Side-chain replacements in an antibody Fv against an IS110-like transposase domain

A protein surface that mixes glutamates with aromatic rings and exposed backbone poses a chemical problem: a binder must cover the nonpolar parts without leaving charged or polar groups buried and unpaired. Here that surface spans the helices, loops and strand residues of a transposase IS110-like N-terminal domain-containing protein from Sphaerochaeta halotolerans, possibly represented by a single domain.

Target sequence: MGNKQREEKIEQLSVGVDLHKSNFTVCVMREDGELLQEEMYRTTDQGYCSFVQRMHGWEEELGCSVALAVETTGNARFFKNWMEGEGFPVVVVNTNKSKVISQSTKKNDRGNA

Starting Fv: VH: QVQLQESGAELVRPGASVKLSCKASGYTFTFGAMNWVKQRPGQGLEWIGNIFPGDGNANYNQKFKDKATLTVDKSSNTAYIQLSSPTSEDSAVYYCTRVVRGGEYWGQGTTLTVSA VL: DIQLTQSPALMSASPGEKVTMTCSASSSVPAVYWYQQKPRSSPKPWIYLTSNLASGVPARFSGSGSGTSYSLTISSMEAEDAATYYCQQRLDLPLTFGGGTKLELK

In silico complex, binder last:
């Protein structure tokens, strides 16, 4: 029962967000950057509300907090303002200046999360 | 259990700066944001602003940008709101509030009375 | 700023009556949050993300709406439901509240 998952209490989840026109992908990580899971949401009011509810669910289930990172894109300011209004801290990252994990299989891939 | 304990009622003269406090317990203080809300007698609720204790960043309602200063003291797990040059318009109940661990929590409110 | 207008400002209901109050936004918002406040008490979170009941809220309460039009409904009024109800938006800073609907027991 006391395996490593229970012993490795998570104080804060780091959630990287990759915003696109029709959907957005979130990468859920431990504080040290270990990827725990990925989830996808539609870029609609309902999709964003579902994501907000999901984050509160993580906080309740794990006894943790959520901090967000999003790439500098056209929608990043909107996303930051909304998520900070909901009470989640948001860092806007510049992919030209940061070591963002890249799923680069194409020339125009952007690393995020 | 998450608890927000606000400082006691204050009676001040106009112009005498005042600082109200909100001591947090039951969660890691640097998580999330602390919001401040004003309610004048017989009136509704106004959001003053919030502060993120983790990095000290604050957002202010423009209406209050020249009135209120939000700060935190991480060593005492306490958030503060300082009101400059108080007038009778500042007489109100001030609440601290936050969302943490999936719940939303409110302090009990601090009544500020500014009397000439 | 996104303004929220609550209607009616004041209403009465007898025990057992259905109660509906509204919250209109000056521009589209994805969700609203509702609070119940009784005299000499802090506001209590009541409904979050439009339709989800906060912990301990009786099932006779419900929330609905989208865009610029939201509502809170009590399916059957009880004496303890007499309070002032506020809505809030969190889409854009500054966060804003509606002016409140005061619900009285008749």
């Amino acid at each position: 029962m006391g395996n490593k998952q229970r012993e490795e209490k998570i104080e804060q989840l780091s959630v990287g967000v990759d915003l696109h026109k029709s959907n957005f992908t979130v990468c859920v990580m431990r504080e040290d950057g270990e990827l725990l899971q990925e989830e996808m949401y539609r870029t609609t009011d309902q999709g964003y509300c579902s994501f907000v509810q999901r984050m509160h669910g993580w906080e309740e289930e794990l006894g943790c907090s959520v901090a967000l990172a999003v790439e500098t894109t056209g929608n990043a300011r909107f996303f930051k303002n909304w998520m900070e209004g909901e009470g989640f801290p948001v860092v806007v990252v510049n992919t030209n200046k940061s070591k963002v994990i890249s799923q680069s299989t194409k020339k125009n891939d952007r690393g995020n999360a | 259990q998450v608890q927000l304990q606000e400082s006691g009622a204050e009676l001040v003269r106009p112009g005498a700066s005042v600082k109200l406090s909100c001591k947090a317990s039951g969660y890691t203080f640097t998580f999330g944001a602390m919001n401040w809300v004003k309610q004048r007698p017989g009136q509704g609720l106004e959001w003053i602003g919030n502060i993120f204790p983790g990095d000290g960043n604050a957002n202010y309602n423009q209406k209050f940008k020249d009135k209120a200063t939000l700060t935190v003291d991480k060593s005492s797990n306490t958030a503060y709101i300082q009101l400059s040059s108080p007038t009778s318009e500042d007489s109100a109940v001030y609440y601290c509030t936050r969302v943490v661990r999936g719940g939303e929590y409110w302090g009990q409110g601090t009544t500020l009375t500014v009397s000439a | 700023d996104i303004q929220l207008t609550q209607s009616p400002a004041l209403m009465s209901a007898s025990p057992g009556e259905k109660v509906t109050m509204t919250c209109s936004a000056s521009s589209s918002v994805p969700a609203v949050y509702w609070y119940q406040q009784k005299p000499r008490s802090s506001p209590k979170p009541w409904i979050y993300l439009t339709s989800n009941l906060a912990s301990g809220v009786p099932a006779r309460f419900s929330g609905s709406g989208s865009g610029t039009s939201y509502s809170l409904t009590i399916s059957s009024m009880e004496a303890e439901d007499a309070a002032t109800y506020y809505c809030q938006q969190r889409l854009d800073l500054p966060l804003t509240f509606g002016g409140g609907t005061k619900l009285e027991l008749k």

All structures and outcomes below are computed predictions, not laboratory measurements. Binder residues are marked HC (heavy chain) or LC (light chain) and numbered sequentially along each chain; unmarked residues are the target's. Each mutant is compared with its parent, the best design up to that point.

(1) HC F52V replaces a CDR-H2 ring that rests on Glu84, Gly87, Phe88 and Pro89, where a target helix runs into a loop. The replacement is predicted to impair binding severely. No reliable complex emerges, probably because valine is too small to cover this patch.

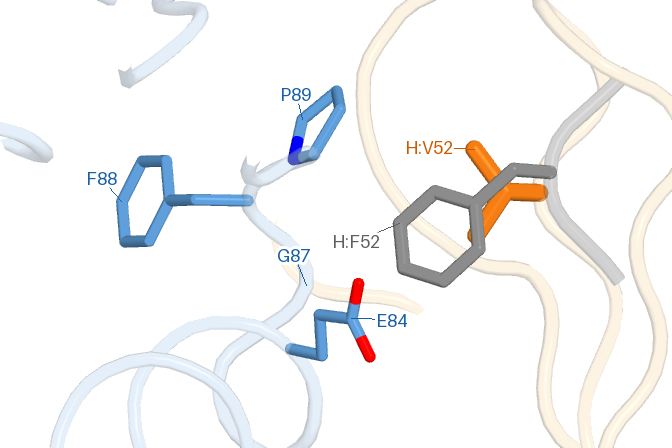
HC F52V beside Glu84, Gly87, Phe88 and Pro89, with the old side chain gray, the new one orange and target residues blue. Only one of the repeated predictions is pictured each time, with dashes for its possible hydrogen bonds; the text goes by what most predictions agree on, which may be fewer bonds.

(2) HC N59A and LC L49F alter a CDR-H2 amide hydrogen-bonded to Glu84 and a CDR-L2 leucine lying against helical Cys49, Val52 and Gln53. Together they are predicted to impair binding greatly. The docking becomes uncertain; either the missing hydrogen bond or the bulkier ring could be responsible.

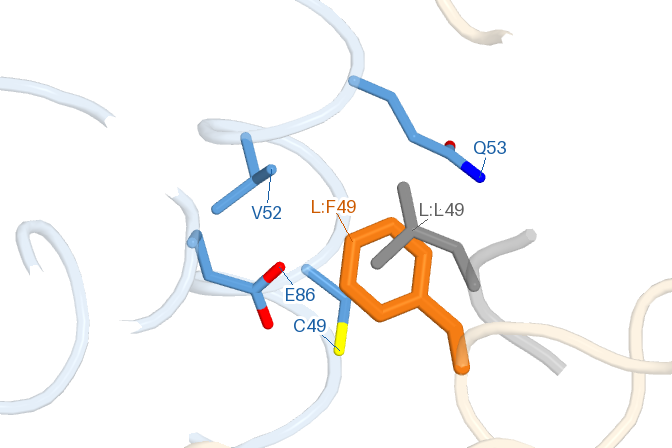
LC L49F with Cys49, Val52, Gln53 and Glu86.

(3) HC N59D/R101Q changes the same Glu84 partner and a CDR-H3 arginine that grazes Glu59 and Glu60. Predicted binding is sharply impaired, and no dependable pose is found. Both replacements make the binder more negative near glutamates, which suggests repulsion, although their shares cannot be separated.

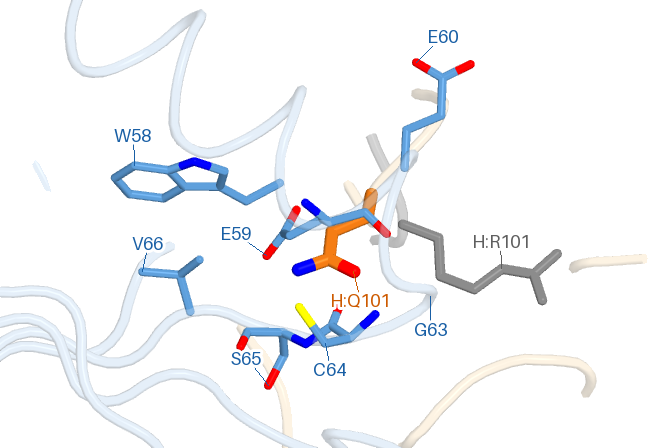
HC R101Q overlaid on the parent's pose, near Trp58, Glu59 and Glu60.

(4) HC F31Y and LC R90Q replace a CDR-H1 ring touching Glu11 and Ser65 and a CDR-L3 arginine salt-bridged to Glu86. The pair is predicted to impair binding heavily. The complex cannot be placed with confidence. Losing the charge pair is a plausible cause, but the added hydroxyl may also contribute.

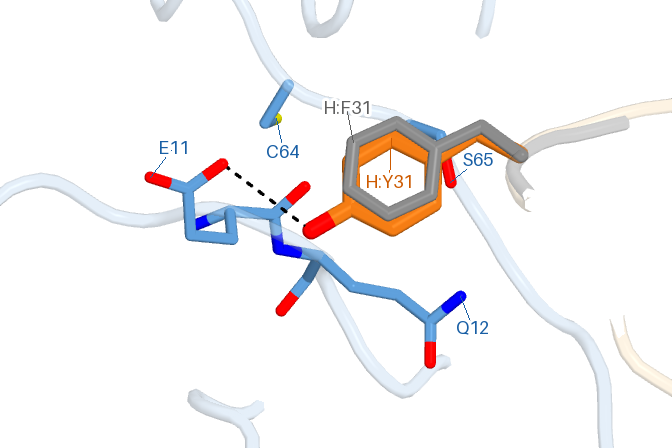
HC F31Y with Glu11, Gln12, Cys64 and Ser65.

(5) HC Y27W and LC L93A change a CDR-H1 tyrosine with no persistent target contact and a CDR-L3 leucine that brushes Asn81 and Gly85. This mutant is predicted to improve binding and becomes the parent. HC Trp27 settles against Gly63 and Cys64, LC Ala93 makes no lasting contact, and HC Val99 leaves His56. The larger indole may help by reaching the target loop, but neither replacement is tested alone.

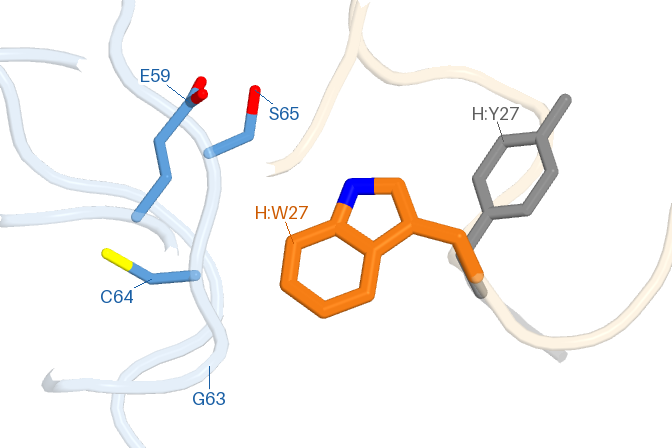
HC Y27W with Glu59, Gly63, Cys64 and Ser65.

(6) LC R90Y exchanges the arginine that lies against Gly85 and Glu86 and pairs with the latter's carboxylate. The model predicts that binding is drastically impaired and offers no trustworthy pose. A neutral, rigid phenol presumably cannot reproduce the guanidinium's pairing with Glu86.

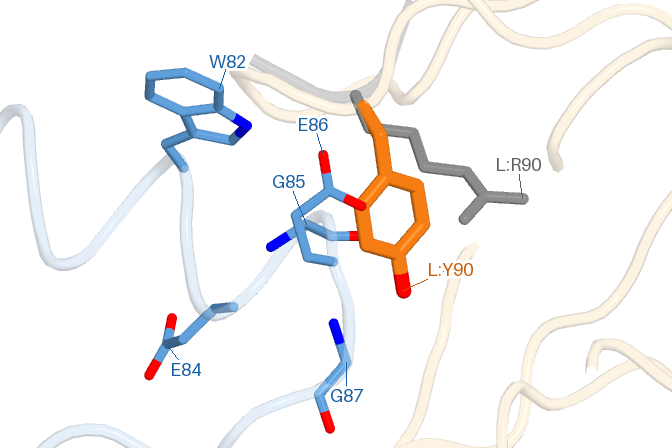
LC R90Y overlaid on the parent's pose, near Trp82, Gly85 and Glu86.

(7) HC F52L and LC Y33L remove two rings, one on Glu84, Phe88 and Pro89, the other in CDR-L1, where it contacts and hydrogen-bonds to Glu86. The combination is predicted to impair binding strongly, leaving the docking unresolved. Leucine has neither a flat face nor a hydroxyl, so either site could account for this.

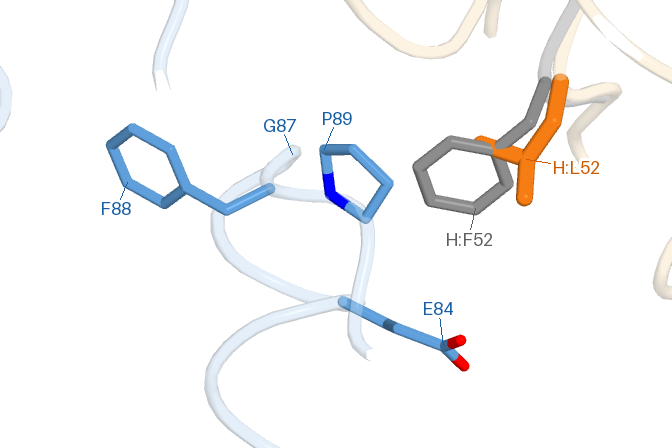
HC F52L overlaid on the parent's pose, near Glu84, Gly87, Phe88 and Pro89.

(8) HC F31G removes the side chain that rests on Glu11 and Ser65. The replacement is predicted to improve binding and is carried forward. HC Gly31 only skims Ser65, but HC Ala33 gains a main-chain hydrogen bond with the backbone of Gly87, and HC Val99 returns to His56. Less bulk or greater flexibility probably lets CDR-H1 settle against the target.

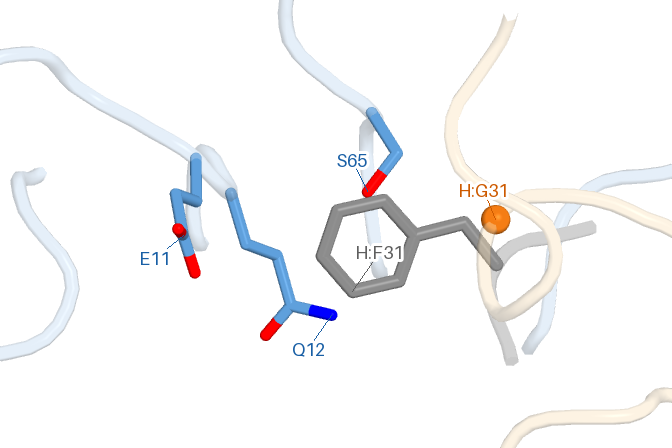
HC F31G with Glu11, Gln12 and Ser65.

(9) HC G102S adds a side chain to a CDR-H3 glycine lightly touching His56 and Glu59. It is predicted to impair binding severely. With no credible pose, the cause is uncertain; the loop may need glycine's backbone freedom or lack room for serine.

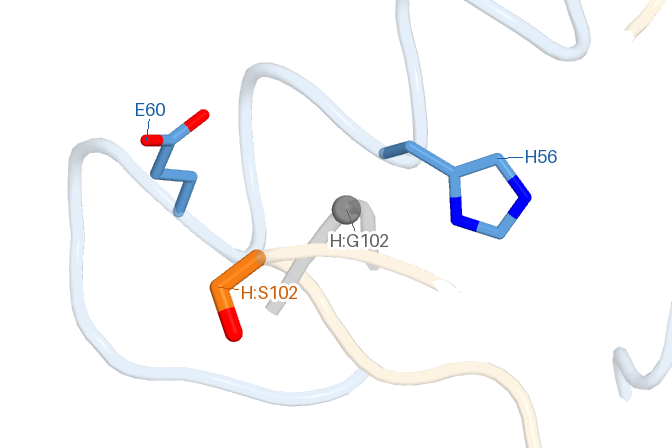
HC G102S overlaid on the parent's pose, near His56 and Glu60.

(10) HC F52L, now alone, replaces the ring covering Glu84, Gly87, Phe88 and Pro89. Predicted binding is greatly impaired. HC Leu52 holds no stable contact, and HC Trp27 loses Gly63. Hydrophobicity alone seems insufficient here, as a branched side chain lacks the ring's broad face.

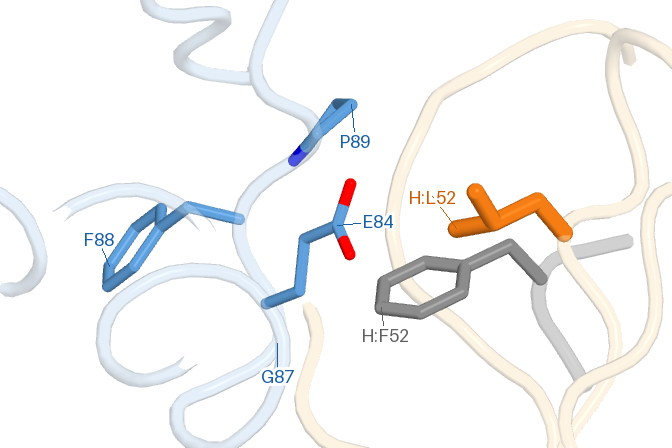
HC F52L with Glu84, Gly87, Phe88 and Pro89.

(11) LC L49M changes the leucine seated on Cys49, Val52 and Gln53. This mutant is predicted to impair binding. Methionine reaches the same residues, so the contacts do not explain the loss, though its greater flexibility may carry a cost.

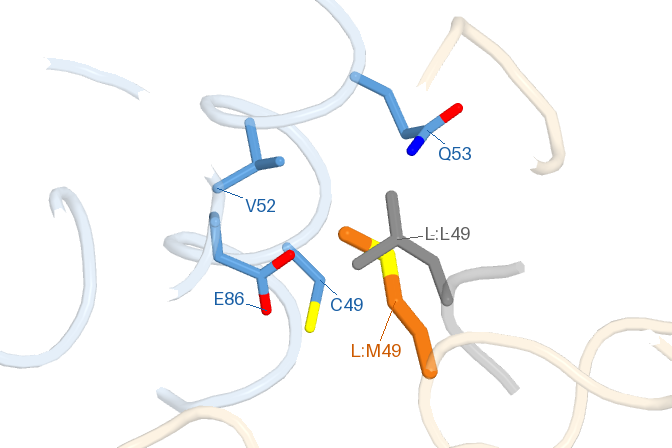
LC L49M with Cys49, Val52, Gln53 and Glu86.

(12) HC F52V and LC Y33F shrink the ring position beside Phe88 and Pro89 and remove a hydroxyl bonded to Glu86. They are predicted to impair binding sharply, with no convincing complex. The valine alone has a similar effect in mutant 1, so the hydroxyl's value remains unknown.

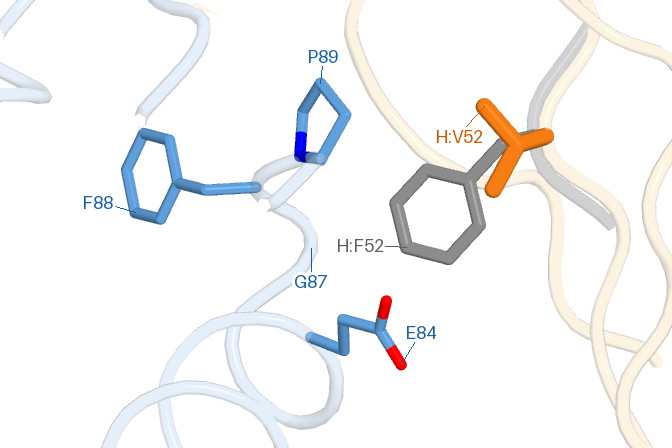
HC F52V overlaid on the parent's pose, near Glu84, Gly87, Phe88 and Pro89.

(13) HC N59G removes an asparagine that in this parent only grazes Glu84. Binding is predicted to be impaired. Glycine makes no consistent contact, suggesting that the amide offers either a useful weak interaction or support for CDR-H2.

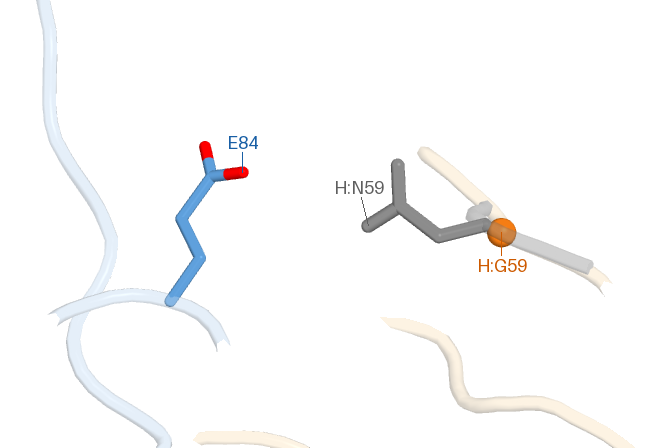
HC N59G with Glu84.

(14) LC R90K keeps the positive charge at the position that contacts Gly85 and salt-bridges to Glu86. The replacement is predicted to impair binding heavily. Lysine makes no lasting contact, and the HC Trp27–Gly63, HC Ala33–Gly87 and HC Phe52–Phe88 interactions disappear. Arginine's reach and planar hydrogen-bonding group thus appear to steady the wider interface.

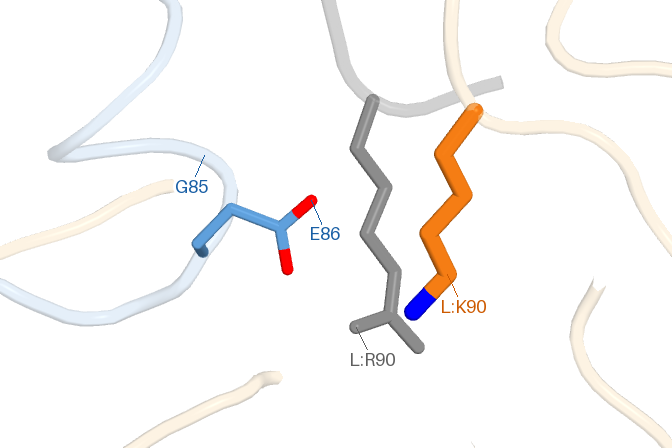
LC R90K with Gly85 and Glu86.

(15) LC N52R lengthens a CDR-L2 residue in slight contact with Gln53. It is predicted to impair binding greatly. The arginine hydrogen-bonds to the Gln53 backbone and forms a salt bridge with Glu60, yet HC Ala33 loses its backbone bond to Gly87. The new interactions may pull the Fv away from a better seating.

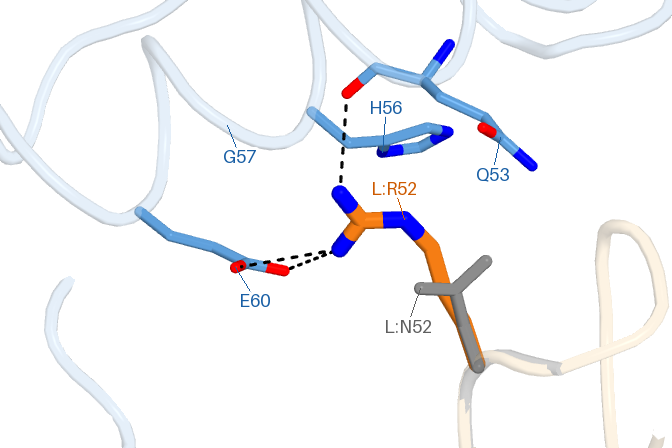
LC N52R near Gln53, His56 and Glu60, with the parent overlaid on the new pose.

(16) HC R101D reverses the charge of a residue at the fringe of His56, Glu59 and Glu60. The prediction is that binding is severely impaired. The Fv shifts, leaving the aspartate just brushing Leu36, probably because the two glutamates repel it.

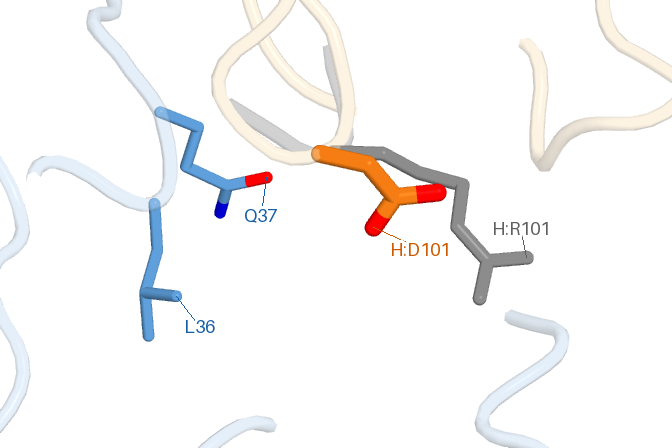
HC R101D near Leu36 and Gln37, with the parent overlaid on the new pose.

(17) HC G32N places an amide on a CDR-H1 glycine that skims Gly87. This mutant is predicted to improve binding and becomes the parent. HC Asn32 hydrogen-bonds to Glu59; HC Trp27 and HC Arg101 also close against that residue, the arginine adding a backbone hydrogen bond, while HC Val99 leaves His56. The amide likely helps gather both loops around Glu59.

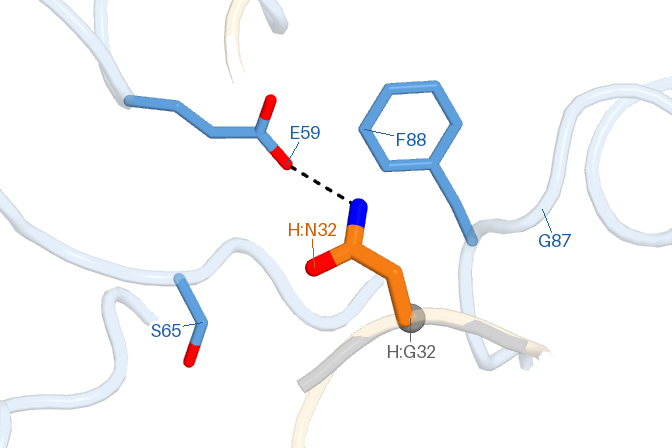
HC G32N with Glu59, Ser65, Gly87 and Phe88.

(18) HC F52Y adds a hydroxyl to the ring on Glu84, Gly87, Phe88 and Pro89. Predicted binding is essentially unchanged, and the parent is retained. Tyrosine stays on Phe88 and Pro89 and hydrogen-bonds to the Phe88 backbone. HC Asn32 gains Gly87, LC Pro30 gains Phe78 and LC Tyr33 bonds to Trp82, but HC Arg101 and LC Arg90 lose packing on Glu60 and Glu86, respectively. These shifts seem to cancel.

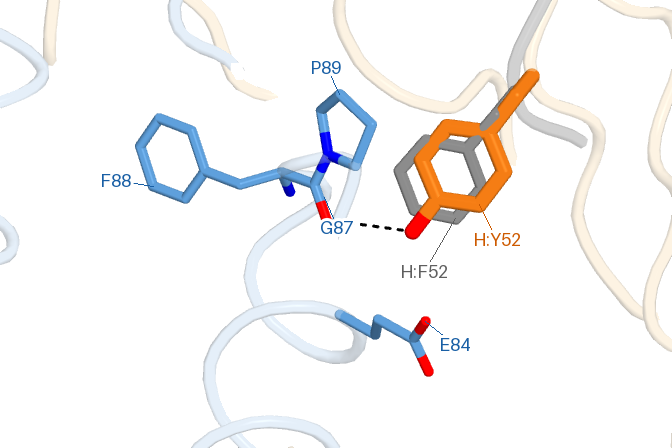
HC F52Y with Glu84, Gly87, Phe88 and Pro89.

The best design is mutant 17, carrying HC Y27W/F31G/G32N and LC L93A. Its interface is modelled with confidence, and its predicted binding is greatly improved over the start.

Final Fv: VH: QVQLQESGAELVRPGASVKLSCKASGWTFTGNAMNWVKQRPGQGLEWIGNIFPGDGNANYNQKFKDKATLTVDKSSNTAYIQLSSPTSEDSAVYYCTRVVRGGEYWGQGTTLTVSA VL: DIQLTQSPALMSASPGEKVTMTCSASSSVPAVYWYQQKPRSSPKPWIYLTSNLASGVPARFSGSGSGTSYSLTISSMEAEDAATYYCQQRLDAPLTFGGGTKLELK

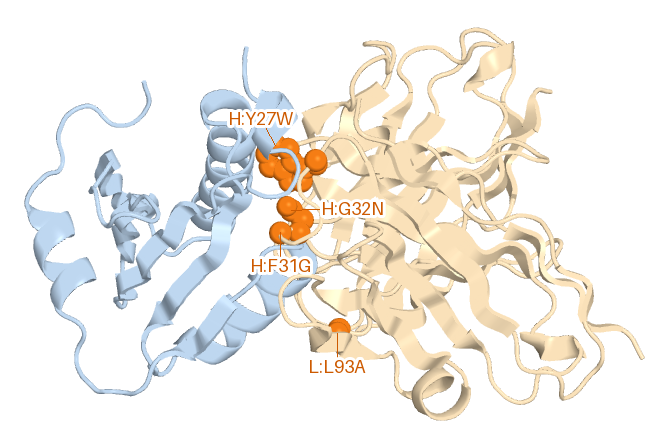
The final complex, with the target pale blue, the binder pale orange and side chains that differ from the start as orange spheres.

Against this target, the predictions favor an aromatic ring at HC 52, phenylalanine or tyrosine, over Phe88 and Pro89, and arginine specifically at LC 90 to pair with Glu86. LC Tyr33 also bonds to Glu86, and HC Trp27 spans Ile10, Glu59 and Gly63 to Ser65, though neither contribution is isolated. Around Glu59 and Glu60, they favor a neutral donor at HC 32 and arginine at HC 101. Glycine is preferred at HC 31 and HC 102, where it accompanies backbone hydrogen bonds from HC Ala33 to Gly87 and from HC Gly102 to His56. Leucine suits LC 49 and asparagine HC 59, while LC Pro30 and LC Leu91, both untested, cover Trp82.

The predictions disfavor valine or leucine at HC 52, lysine or tyrosine at LC 90, an acid at HC 101 and serine at HC 102. They also disfavor arginine at LC 52, where a new salt bridge comes with the loss of the backbone bond to Gly87.